The target is the AB hydrolase-1 domain of Caenorhabditis elegans epoxide hydrolase 2.

Target sequence: VLLMVHGFPEFWYSWRFQLEHFKHTHRCIAIDMRGYNTTDRPSGISDYNLTHLVEDIRQFIEILELKRVTLAAHDWGAIVCWRVAMLHSNLIDRLVICNVPHPFAFFEVYNMSKEQRNKSWYIYLFQSQYIPEIAMRSNKMKMLEAMFRGSKAGIRNSENFTDEDMLAWKHVFSQPGGTTGPLNYYRDLFNAPAIPRKLQIVQPKVLILWGDEDAFLDKKGAELSVQFCRDCRVQMIRGASHWVQQ

Starting binder sequence: DDDDDDDNELLEENIESIFPGVFDLDINRDGGRVRVRFRLRTDEGVYLIIIYRDRNVVRIRIRRIRR

The predicted pose of the binder on its target:
């Protein structure tokens, strides 16, 4: 089973190319995370704590009796799934991580890299109430266009992200309450529970895929993550942005 | 301190790549403190946003300045 977990601001459809490619060789599942698309949207910021997000993934695997899955994750999905692999390694056969370092590697990168610190200012803005939601909704959701199609952060192969894809994204995030849940992930980020020292090394085999033109995350985090993995391979994707699953 | 121009450019790109309504962006750096100030045009008005970073402390001030 290939279980695919999206990030911010995405939904299951971010995995459309992987679903098409692997559908004949794997049982493929792409989920909508808590607060996204048609999945339940609890109203409290604390409802989006990493404890709850990790528990969502654990319960999904166990209730559907998927046994040991290949877990693929991008962005916020990867933040969650690094922790799933550390805390519930028995559920995971292989981990594929896109463009997010292991949490301890991120701590190191943030402290040593001015590049990372400068690329992280948007996170501070997302801490405020209401204004991020207003900004995201404004100008027919132009913020989404800037993120996926803009020259700085956007997908490099424009053929892979069509006008119809953009309309689908705008539809999903324009639903009542469609932006607040996703933003609440960032608002509760700094209340993430500590990882026990005995669990910090990821036991499943890990493949890290990283677009080297990522506008949000310093690529130094990819190599630094290896020290926190029992068995890890890093593959840089040249010329790719943050949106590596394209 | 003397590499501030490159740092300011990356910071500007970070803010501007997400928030297309940003204008009048000003970054002031003083002794490890960073103040980022800009206006944000939205469908609900124009907001003045000021973000202060001093070591591990971040403070945000937001004020609507136009409807």
């Amino acid at each position: 089973v290939l279980l695919m977990v999206h990030g911010f601001p995405e939904f299951w459809y971010s995995w459309r190319f992987q679903l098409e490619h692997f559908k004949h060789t794997h049982r493929c599942i792409a989920i909508d995370m808590r607060g996204y698309n048609t999945t339940d949207r609890p109203s409290g910021i604390s409802d989006y704590n990493l404890t709850h997000l990790v528990e969502d993934i654990r319960q999904f695997i166990e209730i559907l009796e998927l046994k040991r899955v290949t877990l693929a994750a991008h962005d916020w999905g990867a933040i969650v799934c690094w922790r799933v692999a550390m805390l519930h390694s028995n559920l995971i056969d292989r981990l594929v991580i896109c463009n997010v370092p292991h949490p301890f590697a991120f701590f190191e990168v943030y402290n040593m890299s001015k590049e990372q610190r400068n690329k992280s200012w948007y996170i501070y803005l997302f801490q405020s109430q209401y204004i991020p939601e207003i900004a995201m909704r404004s100008n027919k959701m132009k913020m989404l266009e800037a993120m996926f199609r803009g020259s700085k952060a956007g997908i490099r192969n424009s053929e892979n992200f069509t006008d119809e894809d953009m309309l689908a994204w705008k539809h999903v995030f324009s639903q009542p309450g469609g932006t607040t849940g996703p933003l609440n992930y960032y608002r509760d980020l700094f209340n993430a529970p500590a990882i026990p020292r005995k669990l910090q090394i990821v036991q499943p085999k890990v493949l890290i895929l990283w677009g080297d033109e990522d506008a949000f995350l310093d690529k130094k985090g990819a190599e630094l993550s290896v020290q926190f993995c029992r068995d890890c391979r890093v593959q840089m994707i040249r010329g790719a942005s943050h949106w590596v699953q394209q | 301190d003397d590499d501030d121009d490159d740092d300011n450019e990356l910071l500007e790109e970070n803010i501007e790549s997400i928030f297309p309504g940003v204008f009048d962006l000003d970054i002031n750096r003083d002794g490890g403190r960073v103040r980022v100030r800009f206006r944000l045009r939205t469908d609900e008005g124009v907001y003045l946003i000021i973000i202060y970073r001093d070591r591990n402390v971040v403070r945000i001030r937001i004020r609507r300045i136009r409807r």

All structures here are computed models of the binder with its target, and all binding outcomes are predictions drawn from them, not measurements.

The first variant is Ile15Leu/Ile60Val. Ile15, on the binder's helix, rests against target Trp121, and Ile60, on its fourth strand, against target Tyr124. With both changes in place, the binder is predicted to bind more tightly than the starting design. Leu15 keeps the tryptophan contact, Val60 only grazes target Tyr124 and Ser128, and binder Leu10 now reaches target Lys119. The reshaped side chains may let the binder settle better, though neither can be credited alone. Both are carried forward.

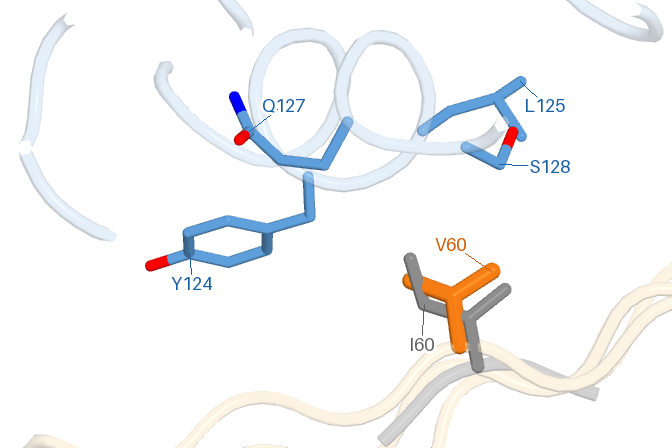
Ile60Val is shown with the old side chain in gray, the new one in orange, and target Tyr124, Leu125, Gln127 and Ser128 in blue. Dashes in these pictures mark polar contacts in a single prediction; the discussion ignores those that don't recur across predictions.

Arg53Lys alters a third-strand residue that lies against target Trp121 and Tyr124, close to the like charge of target Arg117. Judged against the best design so far, it makes no appreciable difference to predicted binding and is not kept. Lysine touches both rings, which suggests that its long hydrocarbon stem can stand in for arginine's.

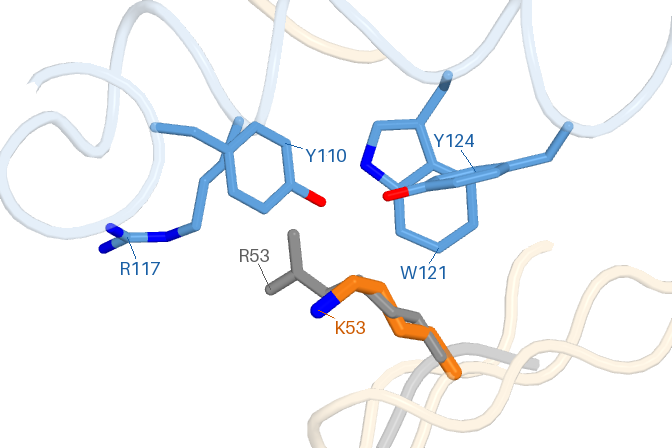
Arg53Lys is shown with target Tyr110, Arg117, Trp121 and Tyr124.

Ser17Asn/Ile18Leu changes neighbors on the helix: Ser17 touches target Lys152, and Ile18 sits among target Tyr122, Met143 and Phe216. In the model the pair appears neutral, and it is set aside. Both new residues keep the old partners, and Leu18 adds target Met147, but binder Leu10 loses target Asn118 and Lys119. The gains and losses may cancel.

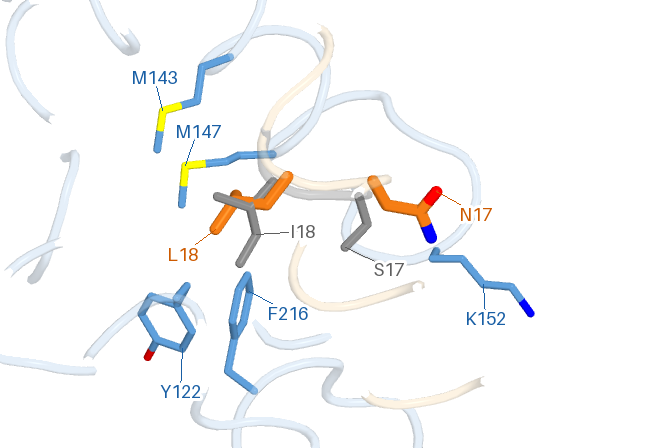
Ser17Asn/Ile18Leu is shown with target Tyr122, Met143, Met147, Lys152 and Phe216.

Val58Met lengthens a fourth-strand side chain that contacts target Tyr124. With methionine there, the binder is expected to bind as before, so valine stays. Met58 keeps the tyrosine and extends to target Gln127, while binder Glu44 loses its salt bridge to target Arg137. An extra contact from a flexible side chain may be worth little, since holding it still has a cost.

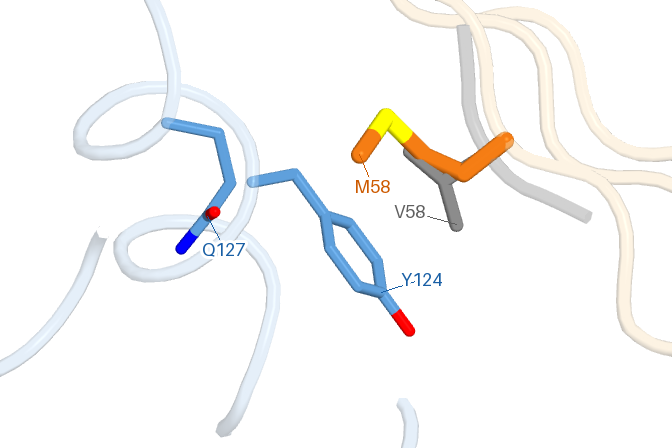
Val58Met is shown beside target Tyr124 and Gln127.

Glu13Asp/Phe19Val shortens two side chains. Glu13, on the helix, forms a salt bridge with target Lys152, and Phe19, in the following loop, nestles among target Tyr122, Leu125, Phe126, Ala135 and Met143. Compared with the best design so far, the pair weakens predicted binding and is dropped. Asp13 hardly reaches the lysine, and Val19 retains only target Leu125 and Met143. The lost charge pair, the underfilled hydrophobic patch or both could be responsible.

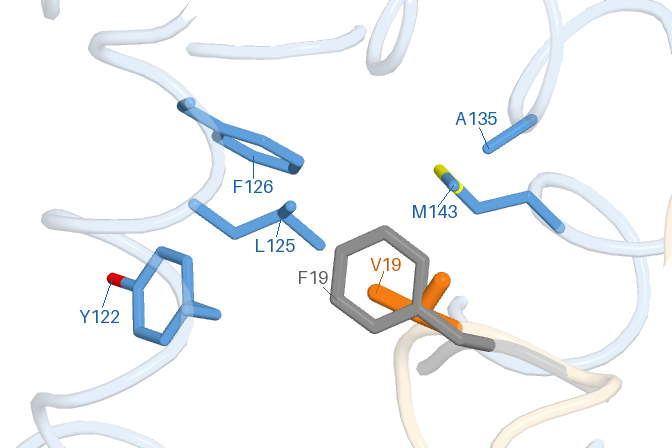
Phe19Val is shown among target Tyr122, Leu125, Phe126, Ala135 and Met143.

Leu15Trp/Ser17Phe puts aromatic rings on the helix, where Leu15 meets target Trp121 and Ser17 meets target Lys152. The prediction is that this severely compromises binding, and the variant is discarded. The binder cannot be placed reliably on the target, so there are no new contacts to interpret. Crowding by either ring is plausible but remains a guess.

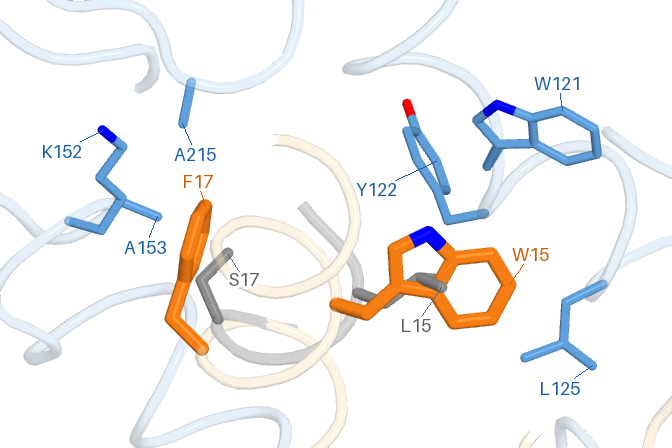
Leu15Trp/Ser17Phe is shown with target residues including Trp121, Tyr122 and Lys152.

Ser17Val trades the hydroxyl beside target Lys152 for a small, branched hydrophobic group. Once it is made, the binder is predicted to hold the target about as well, and serine is retained. Val17 touches the same lysine, so the hydroxyl is probably not essential.

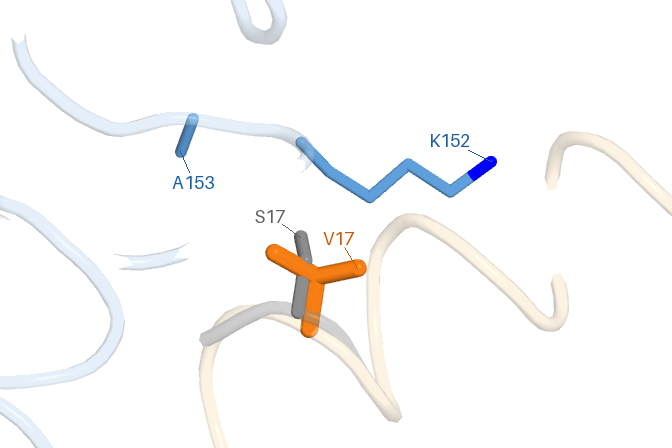
Ser17Val is shown next to target Lys152 and Ala153.

Arg53Trp removes the positive charge near target Arg117 and offers a ring to target Trp121 and Tyr124, which the arginine touches. Relative to the best design so far, it greatly diminishes predicted binding and is rejected. The model yields no trustworthy arrangement of the complex. Since lysine is tolerated here, the position may need a slender, flexible side chain or a positive charge, and tryptophan supplies neither.

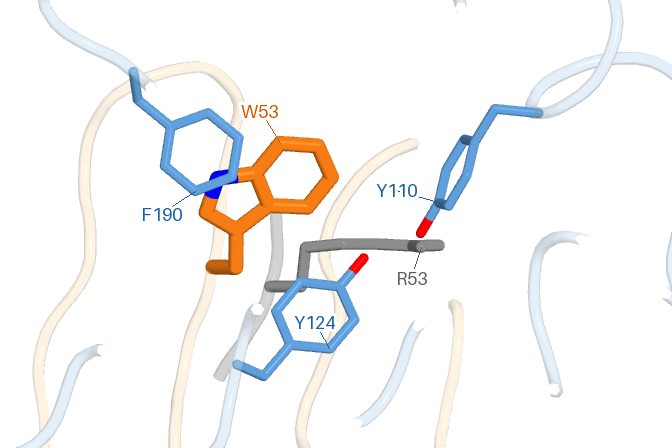
Arg53Trp is shown with target Tyr110, Tyr124 and Phe190, with the old binder overlaid on the new pose.

Pro20Gln changes the loop after the helix, where proline contacts target Lys142 and Met143. It appears neutral in the prediction and is not taken up. Gln20 keeps the lysine and exchanges the methionine for target Ala146, suggesting that this loop does not depend on proline's rigidity.

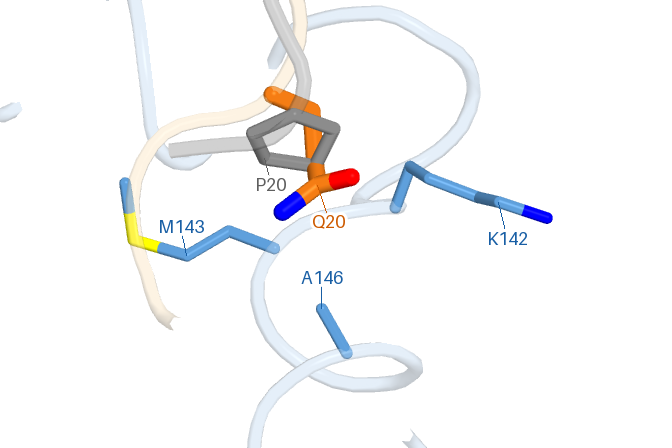
Pro20Gln is shown with target Lys142, Met143 and Ala146.

Ile62Thr places a smaller, more polar residue on the fourth strand, where isoleucine touches target Ile131. With this change, the binder is predicted to bind more tightly, and the variant becomes the best design so far. Thr62 still touches that residue, while target Leu125 gains binder Phe38 and Ile51 as partners and loses binder Ile49. Threonine keeps the branched shape that suits a strand, and its smaller size may let the sheet sit more snugly.

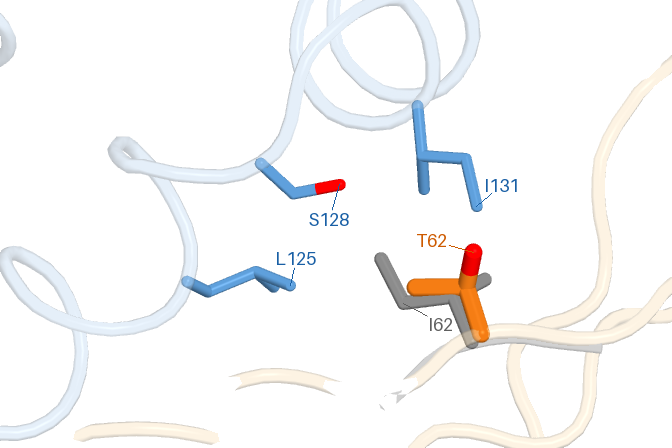
Ile62Thr is shown with target Leu125, Ser128 and Ile131.

Ser17Glu brings a negative charge to the helix position touching target Lys152. Against the best design so far, it reduces predicted binding and is dropped. Glu17 hydrogen-bonds to the backbone of target Lys152 and Ala153 but forms no salt bridge. Those bonds may not repay the cost of drawing a charged group out of water.

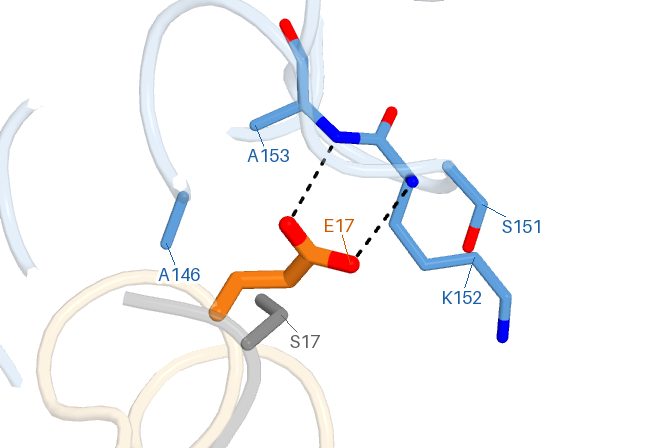
Ser17Glu is shown with target Ala146, Ser151, Lys152 and Ala153.

Tyr47Phe removes the hydroxyl from a third-strand ring that leans on target Ile131. The modeled effect is neutral, and tyrosine stays. Phe47 makes the same contact, so the ring probably does the work.

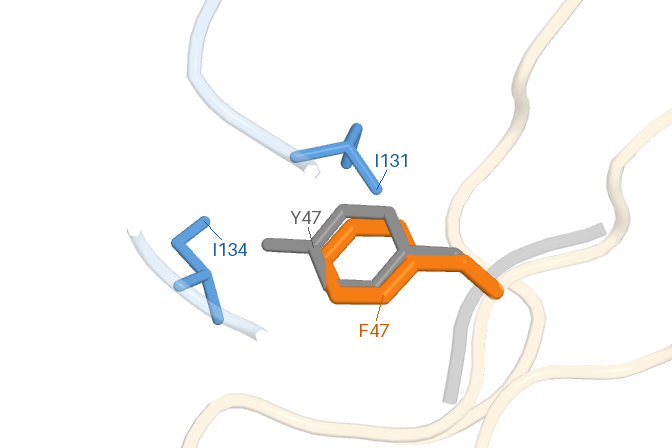
Tyr47Phe is shown beside target Ile131 and Ile134.

Asp1Ser changes the binder's first residue, which forms a salt bridge with target Lys114 in the best design so far. With serine in place, the binder is predicted to bind slightly more tightly, and the change is carried forward. Ser1 makes no lasting contact with the target, so the contacts do not explain this small gain.

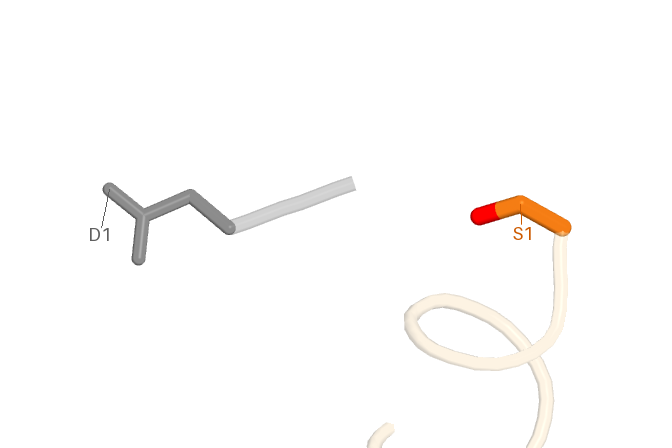
Asp1Ser is shown with the old binder overlaid on the new pose and no target residue near enough to draw.

Leu11Val shortens a helix residue that lies against target Trp121. Set beside the best design so far, it leaves predicted binding about the same and is not kept. Val11 still reaches the tryptophan and also touches target Asn118, so a smaller hydrophobic side chain seems sufficient.

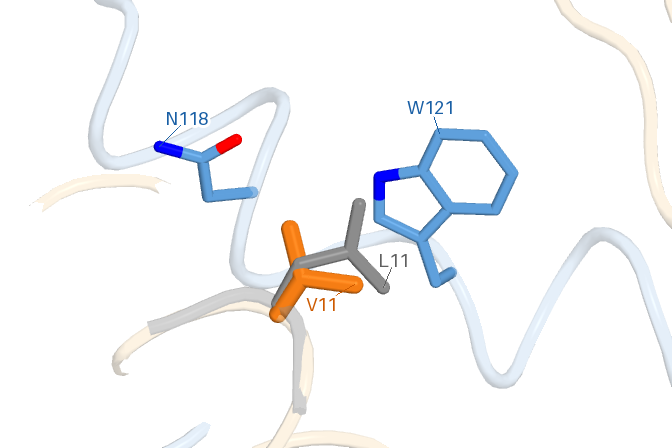
Leu11Val is shown with target Asn118 and Trp121.

Ser17Ile puts a larger hydrophobic residue at the helix's contact with target Lys152. It appears neutral in the model, and serine remains. Ile17 keeps the lysine and adds target Phe216. As with valine, extra hydrophobic surface here seems to be accommodated without being rewarded.

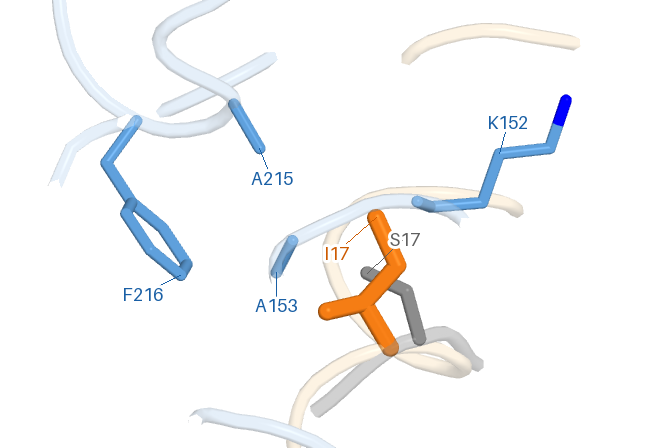
Ser17Ile is shown with target Lys152, Ala153, Ala215 and Phe216.

Ile51Phe introduces a ring on the third strand, where isoleucine meets target Trp121, Tyr124 and Leu125. With this change, the binder is predicted to bind far more loosely, and the variant is rejected. Phe51 has the same partners, but binder Asn14 loses its hydrogen bonds to the backbone of target Trp121 and Tyr122, and the salt bridge to target Lys152 passes from binder Glu13 to Glu16. The ring may act as a wedge that shifts the helix, so that the damage appears away from the changed residue.

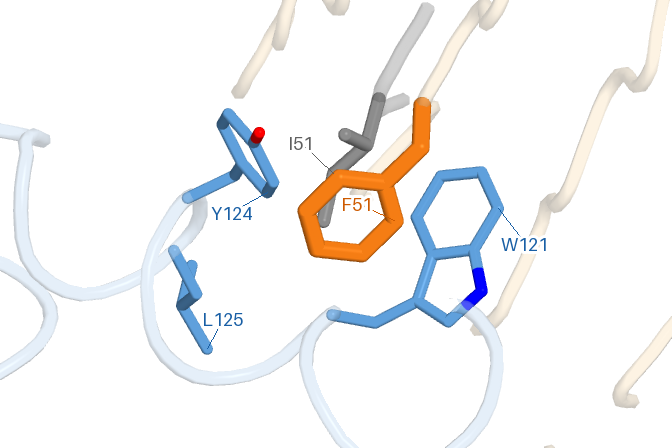
Ile51Phe is shown against target Trp121, Tyr124 and Leu125.

Ile18Leu/Arg53Lys combines two changes seen earlier. Ile18 contacts target Tyr122, Met143 and Phe216, while Arg53 lies along target Arg117, Trp121 and Tyr124. Judged against the best design so far, the pair diminishes predicted binding and is dropped. Leu18 swaps target Met143 for Met147, Lys53 hydrogen-bonds to target Tyr110, and binder Pro20 also loses target Met143. Uncovering that methionine may matter, since Leu18 still touches it in the earlier, neutral variant, but the effects of the two changes cannot be separated.

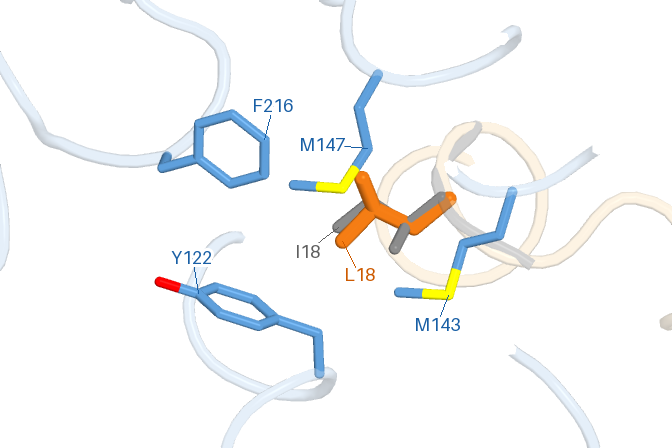
Ile18Leu is shown with target Tyr122, Met143, Met147 and Phe216.

Asp7Gln/Asn14Gln alters two polar helix residues. Asp7 makes a salt bridge with target Lys114 and a hydrogen bond with target Asn118, while Asn14 hydrogen-bonds to the backbone of target Lys119, Trp121 and Tyr122. In the model the pair appears to compromise binding, and it is not kept. Gln7 touches the same residues without either bond, and Gln14 bonds to the backbone of target Lys119 and Ala215. Backbone groups have little freedom to adjust, so the longer amide may fit poorly, though the lost charge could also contribute.

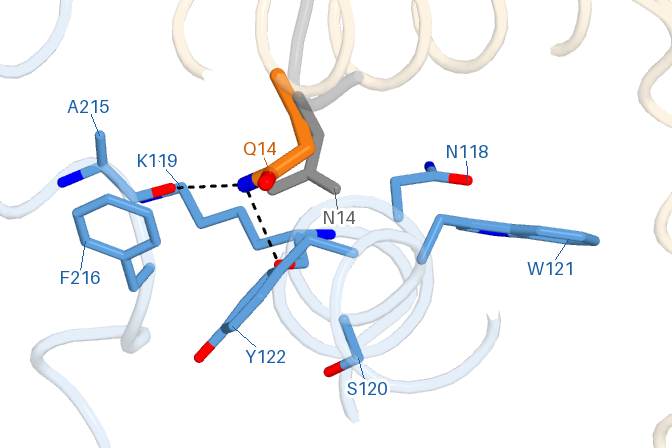
Asn14Gln is shown with target residues including Lys119, Trp121, Tyr122 and Ala215.

Ile18Leu/Asp54Ser changes the helix residue touching target Tyr122, Met143 and Phe216, along with a third-strand residue that has no persistent target contact. With both in place, the binder is predicted to bind slightly more loosely, so neither is retained. Ser54 stays out of contact, and Leu18 again loses target Met143. This fits a modest role for that contact, although an indirect effect of Ser54 is possible.

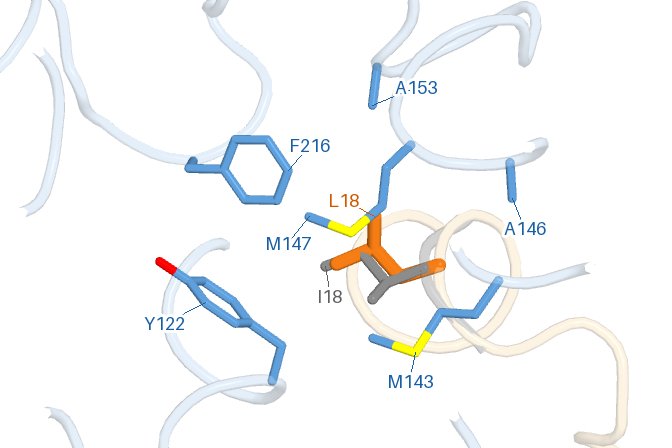
Ile18Leu is shown with target residues including Tyr122, Met143, Met147 and Phe216.

The best design overall carries Asp1Ser/Ile15Leu/Ile60Val/Ile62Thr. It is predicted to bind far better than the starting design, with moderate confidence in its modeled interface.

Final binder sequence: SDDDDDDNELLEENLESIFPGVFDLDINRDGGRVRVRFRLRTDEGVYLIIIYRDRNVVRVRTRRIRR

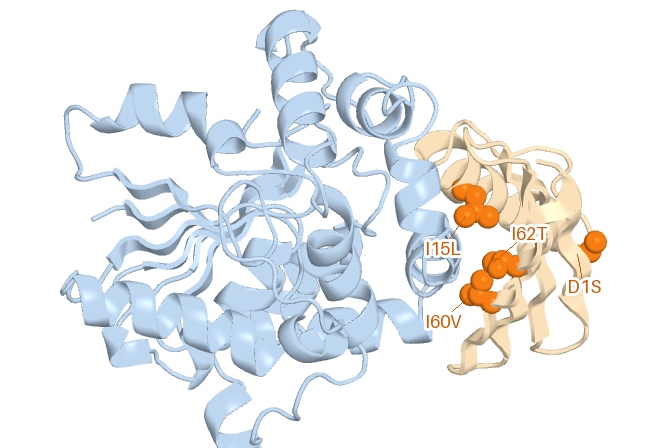
The final complex is shown with the target in pale blue, the binder in pale orange and the side chains that differ from the start as orange spheres.

The predictions favor a binder that covers target Trp121, Tyr124 and Leu125 largely with modest aliphatic side chains: leucine or valine at binder position 11, leucine at 15 and isoleucine at 51, with a flexible arginine or lysine at 53. Around target Tyr122 and Met143, they favor keeping binder Ile18 and the ring of Phe19. The favored polar contacts are binder Asn14 to the target backbone, binder Asp7 to target Lys114 and binder Glu13 to target Lys152. The evidence for positions 7, 13, 14, 15, 18 and 19 comes only from paired changes.

On the binder's fourth strand, the predictions favor small branched residues: Thr62 and, in combination with Leu15, Val60. Binder positions 17, 20, 47 and 58 allow some variation without clear gain. The models argue against large rings at 51 or 53, or at 15 and 17 together, and against glutamate at 17. Against this target, they favor preserving the fit of the helix and sheet over adding bulk to reach more residues.